# Fitting a minibinder to a Bacillota holin

Let's begin with a tryptophan. It is the only one in our target, a holin from Bacillota, and it sits in a loop beside largely hydrophobic helices. Facing it is a three-helix minibinder of 87 residues.

Here is the target: MNLELSNYVVLTGILIVTGLFLNKWEPPIKKQYVALMLLVTGLALGHFMVDNKAYGFLIAGLVFYKDELVSEIKLVKESVLEVKKEKSELKGESK

And here is the starting design: SQFDKDFKKEVKKYLKEVKKATSADDLLIAWFKFLVKLFSALQKFLRKEIKKGPSKGEEEEDEMMIEFLDQQKTALKNAIKKIEAQQ

Predicted starting complex, target first:
């Protein structure tokens, strides 16, 4: 396999995989410190790999924020489905 | 699982290096070295999955991921070298 990737793609991959490990690890620290670790990783690798700290910082922020947003959307969807199920059952029964 | 054992071992090593660190550069080097070891553990897991005899599609995906992780590890090692050269 001839996998020749730019430093930007490789940096993005590092940040995605690192973010997944940080979420799985669930270290005994506040989530804001986990976000800081990911952001510092993005700044440092952006600087050293592509001389672009802003890119690394942005991607690290998107990786962290996307996971939190996806979790919140999932909880809302589950809550809506529970309300719809209860509403349907109430309409189907006379009590 | 072997990955969970490898992960816990590397966390212990990382925390030891953090306690010894005397500079921000020391902390960053320790963190990048930890990431290299975690990516190696993931590659080890993927190699075991390939040996189980999955479909050709699954095997090709795992091999691509192993190669991608190699490039990520190389980039992390190069970043470590740059930090060490600036000290």
């Amino acid at each position: 396999m001839n996998l020749e990737l730019s430093n930007y793609v490789v940096l993005t991959g590092i940040l995605i995989v690192t973010g997944l490990f940080l979420n799985k690890w669930e270290p005994p620290i506040k989530k804001q410190y986990v976000a800081l670790m990911l952001l510092v990783t993005g700044l440092a690798l952006g600087h050293f790999m592509v001389d672009n700290k802003a890119y690394g910082f942005l991607i690290a922020g998107l990786v962290f924020y996307k996971d939190e947003l996806v979790s919140e959307i999932k909880l809302v969807k589950e809550s809506v489905l529970e309300v719809k199920k209860e509403k349907s059952e109430l309409k189907g029964e006379s009590k | 699982s072997q990955f969970d054992k490898d992960f816990k071992k590397e966390v212990k090593k990382y925390l030891k290096e953090v306690k010894k660190a005397t500079s921000a550069d020391d902390l960053l080097i320790a963190w990048f070295k930890f990431l290299v070891k975690l990516f190696s553990a993931l590659q080890k897991f993927l190699r075991k999955e390939i040996k189980k005899g999955p479909s050709k599609g699954e095997e090709e995906e795992d091999e691509m991921m192993i190669e991608f992780l190699d490039q990520q590890k190389t980039a992390l090692k190069n970043a470590i070298k740059k930090i060490e050269a600036q000290q």

Every structure is computed, and every effect comes from comparing predicted interfaces, with nothing measured. Each trial makes one mutation in the binder and is judged against the best version so far, the working design.

## Trial 1: p.Asp62Met

We start in the binder's third helix, where Asp62 has no lasting contact with the target. The predicted effect of methionine is negative. This variant cannot be placed confidently on the holin, and the contacts don't tell us why.

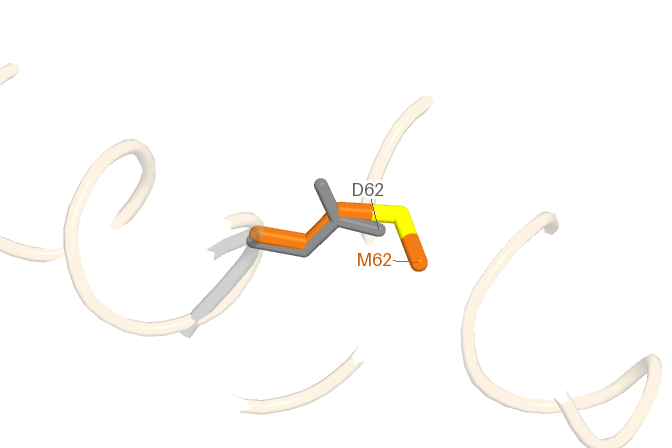
Here p.Asp62Met is laid onto the earlier pose, old side chain gray and new orange, with no target residue (blue in close-ups) near enough to draw. These views use one predicted model apiece and draw its polar contacts as dashes; the text goes by what most predictions agree on, which may be fewer bonds.

## Trial 2: p.Ile83Ser

Farther along that helix, Ile83 rests against the target's Phe48. Put serine there, and the predicted effect is negative. The binding pose becomes uncertain, perhaps because a small polar group covers an aromatic ring poorly.

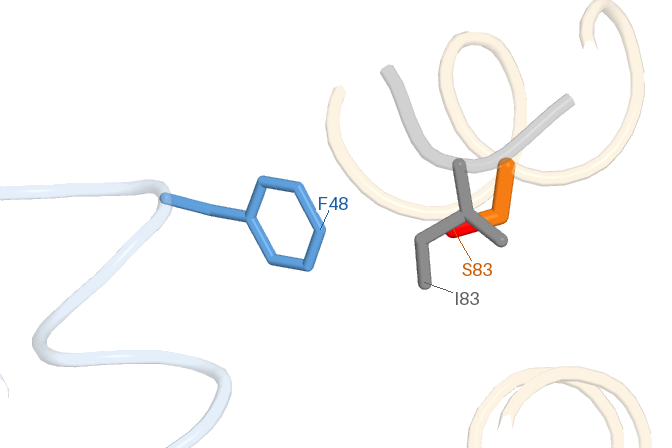
We see p.Ile83Ser on the earlier pose, with the target's Phe48.

## Trial 3: p.Ile83Tyr

Suppose Ile83 becomes tyrosine, offering the target's Phe48 another ring. The predicted effect is negative, and no reliable pose emerges. Tyrosine may be too bulky for this spot.

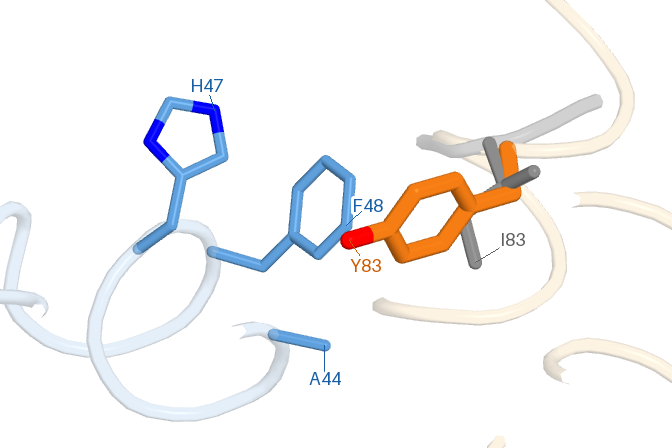
The earlier pose carries p.Ile83Tyr beside the target's Ala44, His47 and Phe48.

## Trial 4: p.Trp31Lys

In the binder's second helix, Trp31 lies against the target's Met37 and hydrogen-bonds to its Thr41. Lysine has a negative predicted effect and leaves the placement in doubt. A flexible, charged chain is probably a poor substitute for a broad ring here.

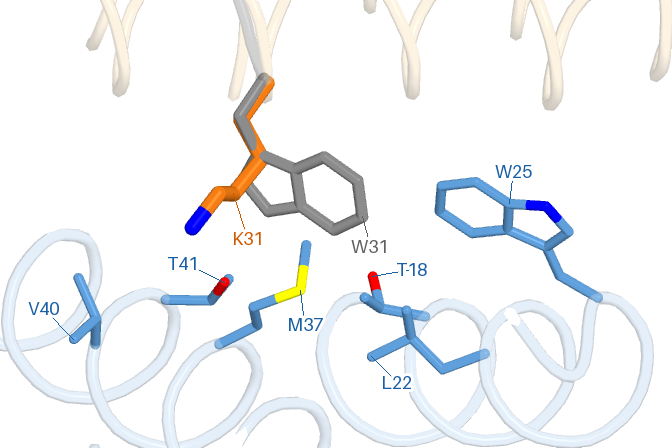
Overlaid on the earlier pose, p.Trp31Lys appears with target residues including Met37 and Thr41.

## Trial 5: p.Phe7Tyr

Phe7, in the binder's first helix, touches the tryptophan we began with, the target's Trp25. Tyrosine adds one hydroxyl. The predicted effect is negative, with no dependable pose, so that hydroxyl may lack a polar partner.

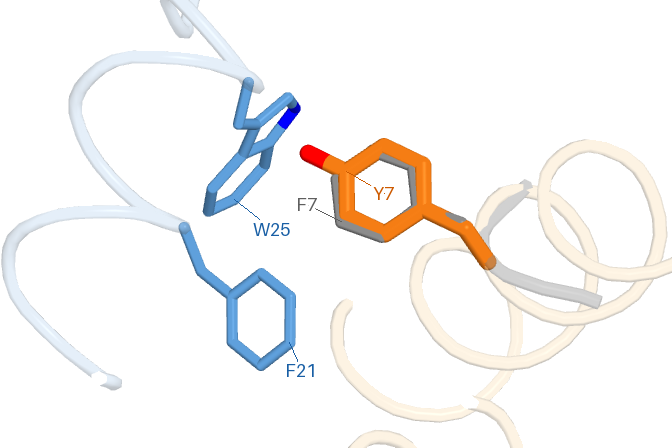
Here is p.Phe7Tyr on the earlier pose, with the target's Phe21 and Trp25.

## Trial 6: p.Trp31Asp

Back at Trp31, we offer aspartate to its target partners, Met37 and Thr41. We get a negative predicted effect and an unresolved pose. Aspartate gives up the ring's surface, and burying its charge is likely costly.

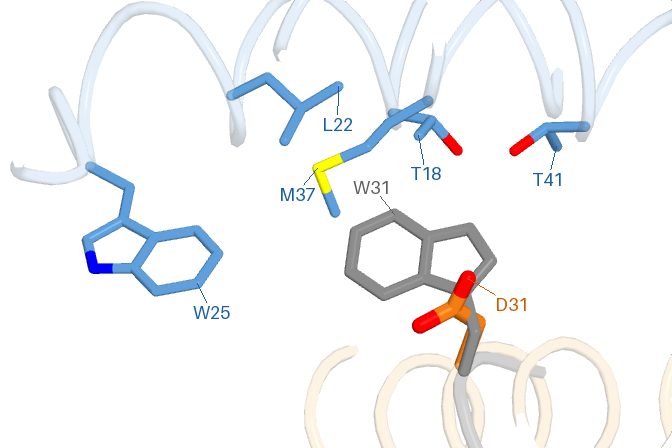
On the earlier pose, p.Trp31Asp is drawn with target residues including Met37 and Thr41.

## Trial 7: p.Leu38Lys

Leu38, in the second helix, leans on the target's Phe21. For lysine the predicted effect is negative, and the binder finds no convincing position. Positive charge may be unwelcome here, since the target's Lys24 lies about a turn from Phe21.

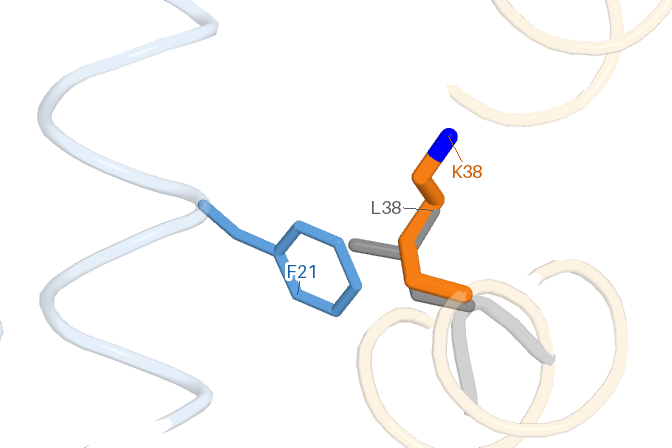
We lay p.Leu38Lys onto the earlier pose, beside the target's Phe21.

## Trial 8: p.Ile83Leu

Now Ile83, against the target's Phe48, becomes its isomer leucine. The predicted effect is negative and the pose uncertain. Taken with serine and tyrosine, this suggests that isoleucine's particular branching matters.

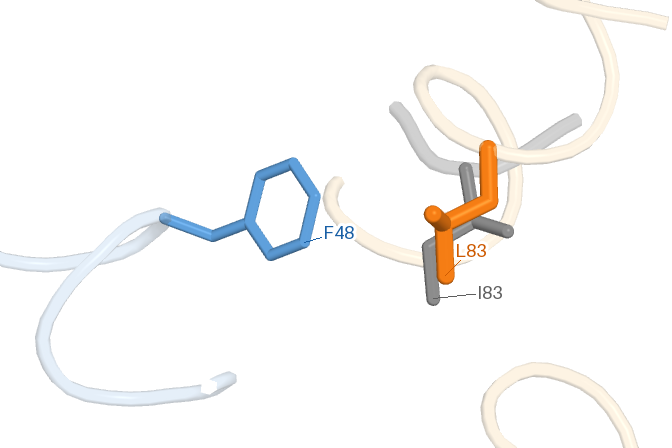
This view shows p.Ile83Leu and the target's Phe48.

## Trial 9: p.Trp31Phe

What about a smaller aromatic where Trp31 meets the target's Met37 and Thr41? Phenylalanine's predicted effect is negative, without a trustworthy pose. It offers less surface and cannot donate the hydrogen bond, and either loss could matter.

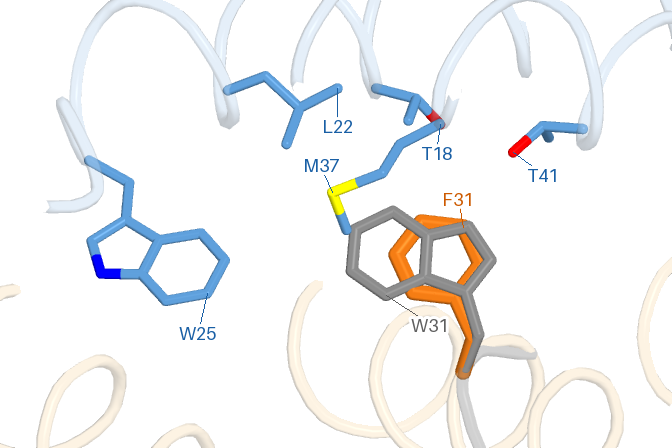
Target residues including Met37 and Thr41 accompany p.Trp31Phe on the earlier pose.

## Trial 10: p.Phe39His

Phe39, in the second helix, contacts the target's Ile14 and Val17. With histidine, the predicted effect is strongly positive, and this becomes the working design.

His39 keeps only the Val17 contact. Elsewhere, the binder's Gln72 gains a hydrogen bond to the target's Ile14 backbone, while the binder's Glu67 loses one to the target's Leu3 backbone. Possibly the smaller, more polar ring lets the helices settle together differently.

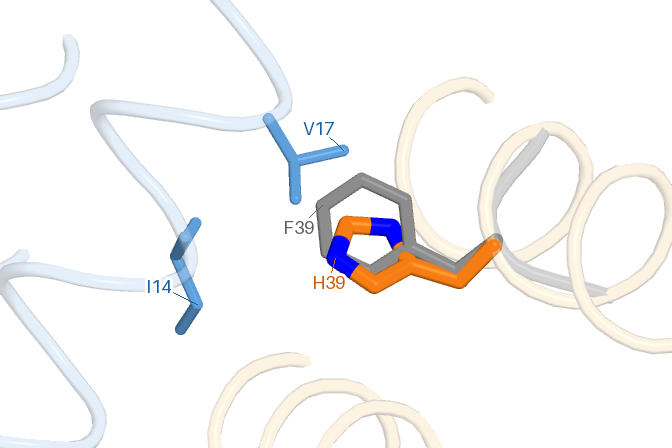
With the old binder laid onto the new pose, p.Phe39His appears beside the target's Ile14 and Val17.

## Trial 11: p.Phe3Arg

Phe3, in the first helix, has no consistent target partner. Arginine's predicted effect is about neutral, so we keep phenylalanine. The binder's Val11 picks up the target's Phe21, but Arg3 stays unengaged, which may explain the indifference.

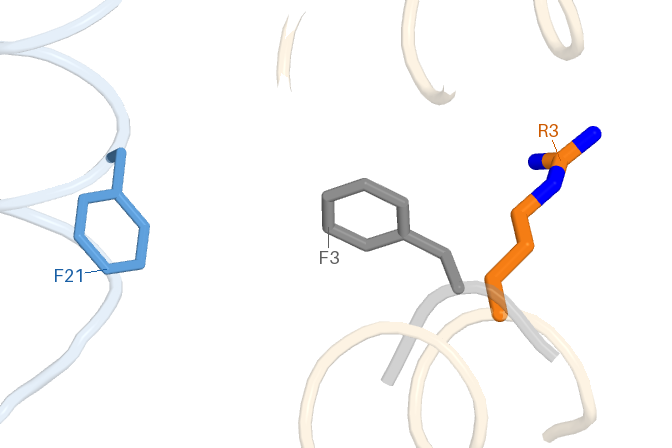
Here we have p.Phe3Arg with the target's Phe21.

## Trial 12: p.Leu69Trp

Leu69, in the third helix, only grazes the target's Val17. Tryptophan has essentially no predicted effect and is not kept. It also just brushes Val17, so its extra bulk apparently goes unused.

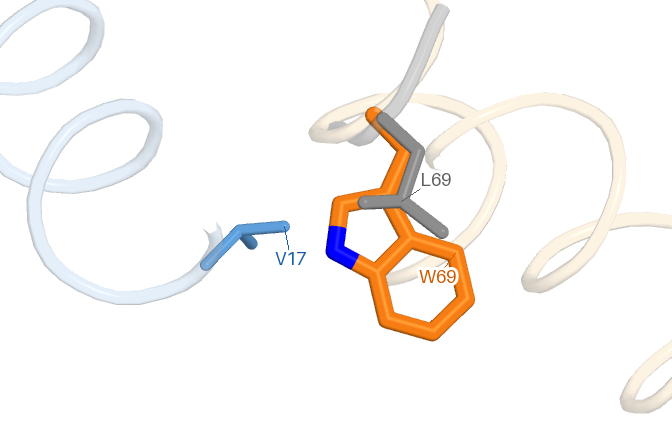
The target's Val17 is drawn beside p.Leu69Trp.

## Trial 13: p.Glu67Asp

Nearby, Glu67 sits against the target's Met1 and Leu3. Shorten it to aspartate, and the predicted effect is neutral, so glutamate stays. Asp67 skims the target's Met1, Asn2 and Leu3, while the binder's Gln71 gains a hydrogen bond to the target's Leu5 backbone. These changes may cancel.

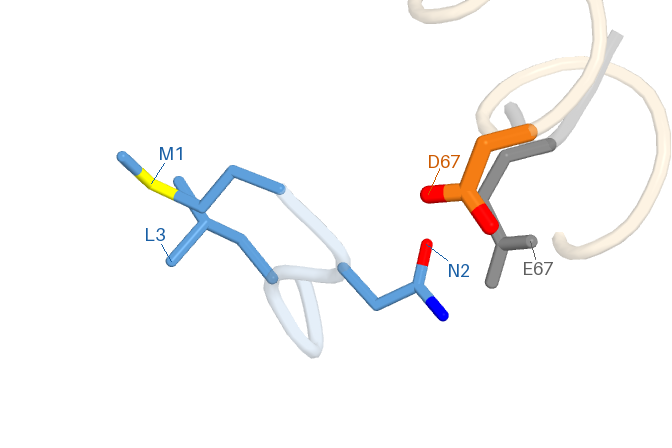
We see p.Glu67Asp with the target's Met1, Asn2 and Leu3.

## Trial 14: p.Trp31Ile

Next, branched, nonpolar isoleucine replaces Trp31, the partner of the target's Met37 and Thr41. The predicted effect is strongly negative, and confidence in the pose is lost. All four replacements suggest a need for tryptophan's broad ring, its well-placed hydrogen-bond donor, or both.

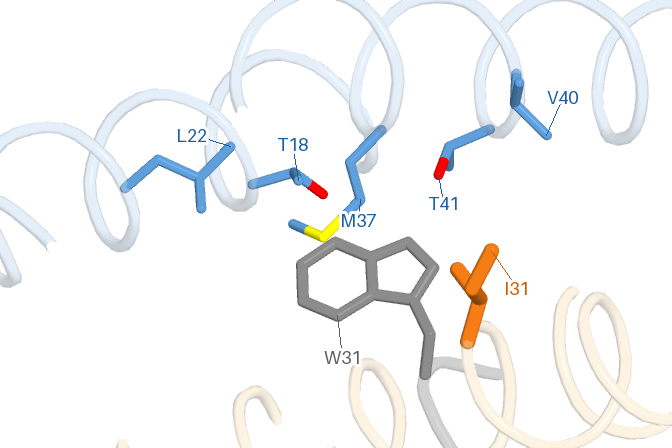
Around p.Trp31Ile are the target's Thr18, Leu22, Met37, Val40 and Thr41.

## Trial 15: p.Gln72Leu

Gln72, in the third helix, nestles against the target's Val10, Gly13 and Ile14 and hydrogen-bonds to the Ile14 backbone. Leucine gives a negative predicted effect.

It keeps those neighbours but cannot form the bond, which plausibly holds the helix in register. Consistent with that, the binder's Phe68 and Ala79 lose contact with the target's Val9 and Phe48, respectively.

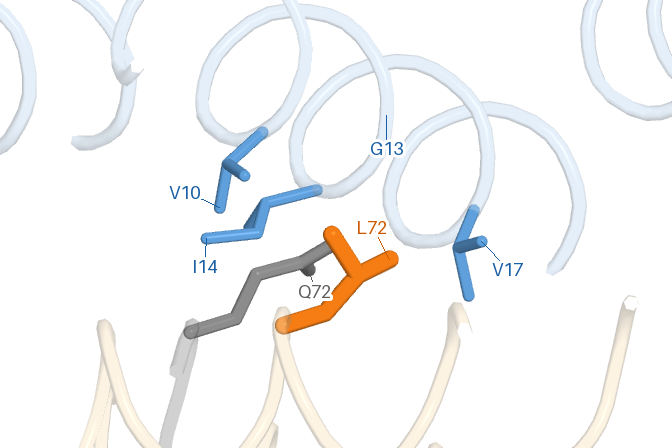
Here p.Gln72Leu appears with the target's Val10, Gly13, Ile14 and Val17.

## Trial 16: p.Gly57Tyr

Gly57, early in the third helix, makes no regular target contact. The predicted effect of tyrosine is negligible, and glycine stays. The new ring finds no stable partner either, probably the reason so little changes.

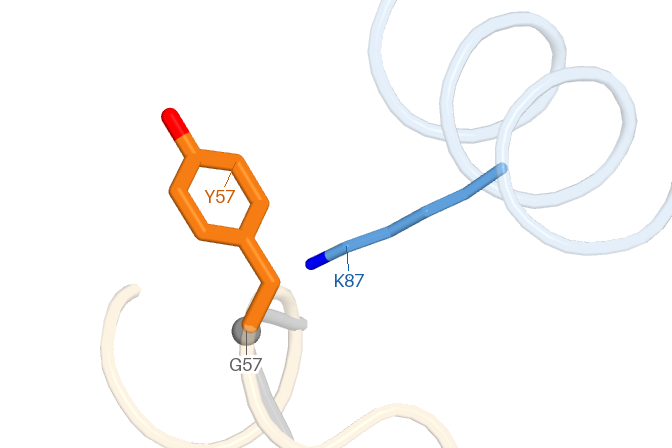
This close-up shows p.Gly57Tyr and the target's Lys87.

## Trial 17: p.Leu38Glu

We return to Leu38, against the target's Phe21, with glutamate. The predicted effect is positive, and Glu38 joins His39 in the working design.

Glu38 still touches Phe21, and the binder's Phe7, Tyr14 and Trp31 gain contacts with the target's Lys24, Trp25 and Leu22, respectively. Negative charge may suit the region around Lys24, although Glu38 shows no salt bridge. That would fit lysine's result, but remember that lysine was tried without His39.

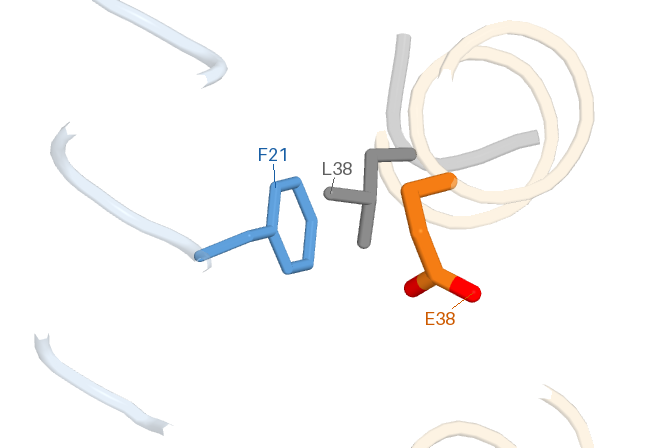
Beside p.Leu38Glu we see the target's Phe21.

## Trial 18: p.Gln72Leu

With Glu38 present, Gln72 still touches the target's Val10, Gly13 and Ile14 and bonds to the Ile14 backbone. This time leucine's predicted effect is strongly negative. Again the packing survives without the hydrogen bond, pointing to that bond as the likely difference.

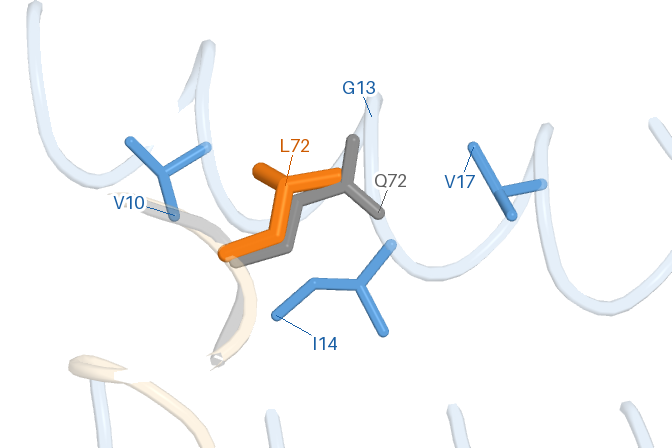
The old binder is laid onto the new pose to show p.Gln72Leu with the target's Val10, Gly13, Ile14 and Val17.

## The design with p.Leu38Glu/p.Phe39His

The best of the series carries p.Leu38Glu/p.Phe39His, and against the start its predicted effect is strongly positive.

Here is its sequence: SQFDKDFKKEVKKYLKEVKKATSADDLLIAWFKFLVKEHSALQKFLRKEIKKGPSKGEEEEDEMMIEFLDQQKTALKNAIKKIEAQQ

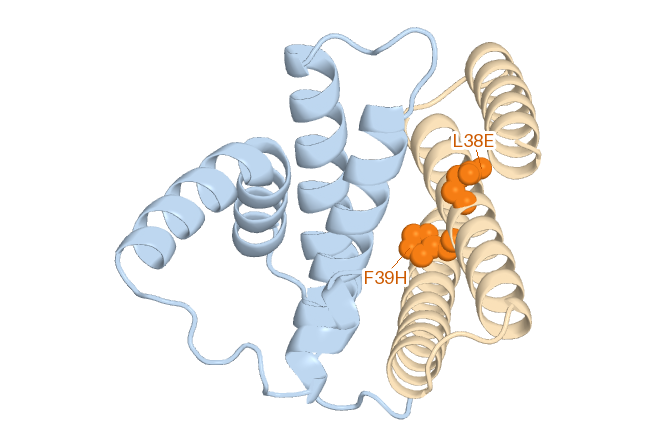
The whole complex shows the target in pale blue, the binder in pale orange and p.Leu38Glu/p.Phe39His as orange spheres.

So what does this holin want? The predictions favor a mostly hydrophobic face with carefully placed polar groups. The binder's Phe7, Val11, Tyr14, Trp31 and Phe34 gather around the target's Trp25. Beside them, the binder's Asp4 and Lys8 form modelled salt bridges with the target's Lys24 and Glu26, though no trial tests those.

Along the target's helices, the predictions favor binder tryptophan at 31, bonding to Thr41, glutamine at 72, bonding to the Ile14 backbone, and isoleucine at 83, against Phe48. They also prefer histidine at 39, against the target's Val17, and glutamate at 38, against its Phe21.

The mutations tried at binder positions 3, 57, 67 and 69 make little predicted difference. The predictions argue against tyrosine at 7, lysine at 38, methionine at 62 and every replacement tried at 83. Above all, they disfavor giving up Trp31 or trading Gln72's hydrogen bond for hydrophobic contact alone.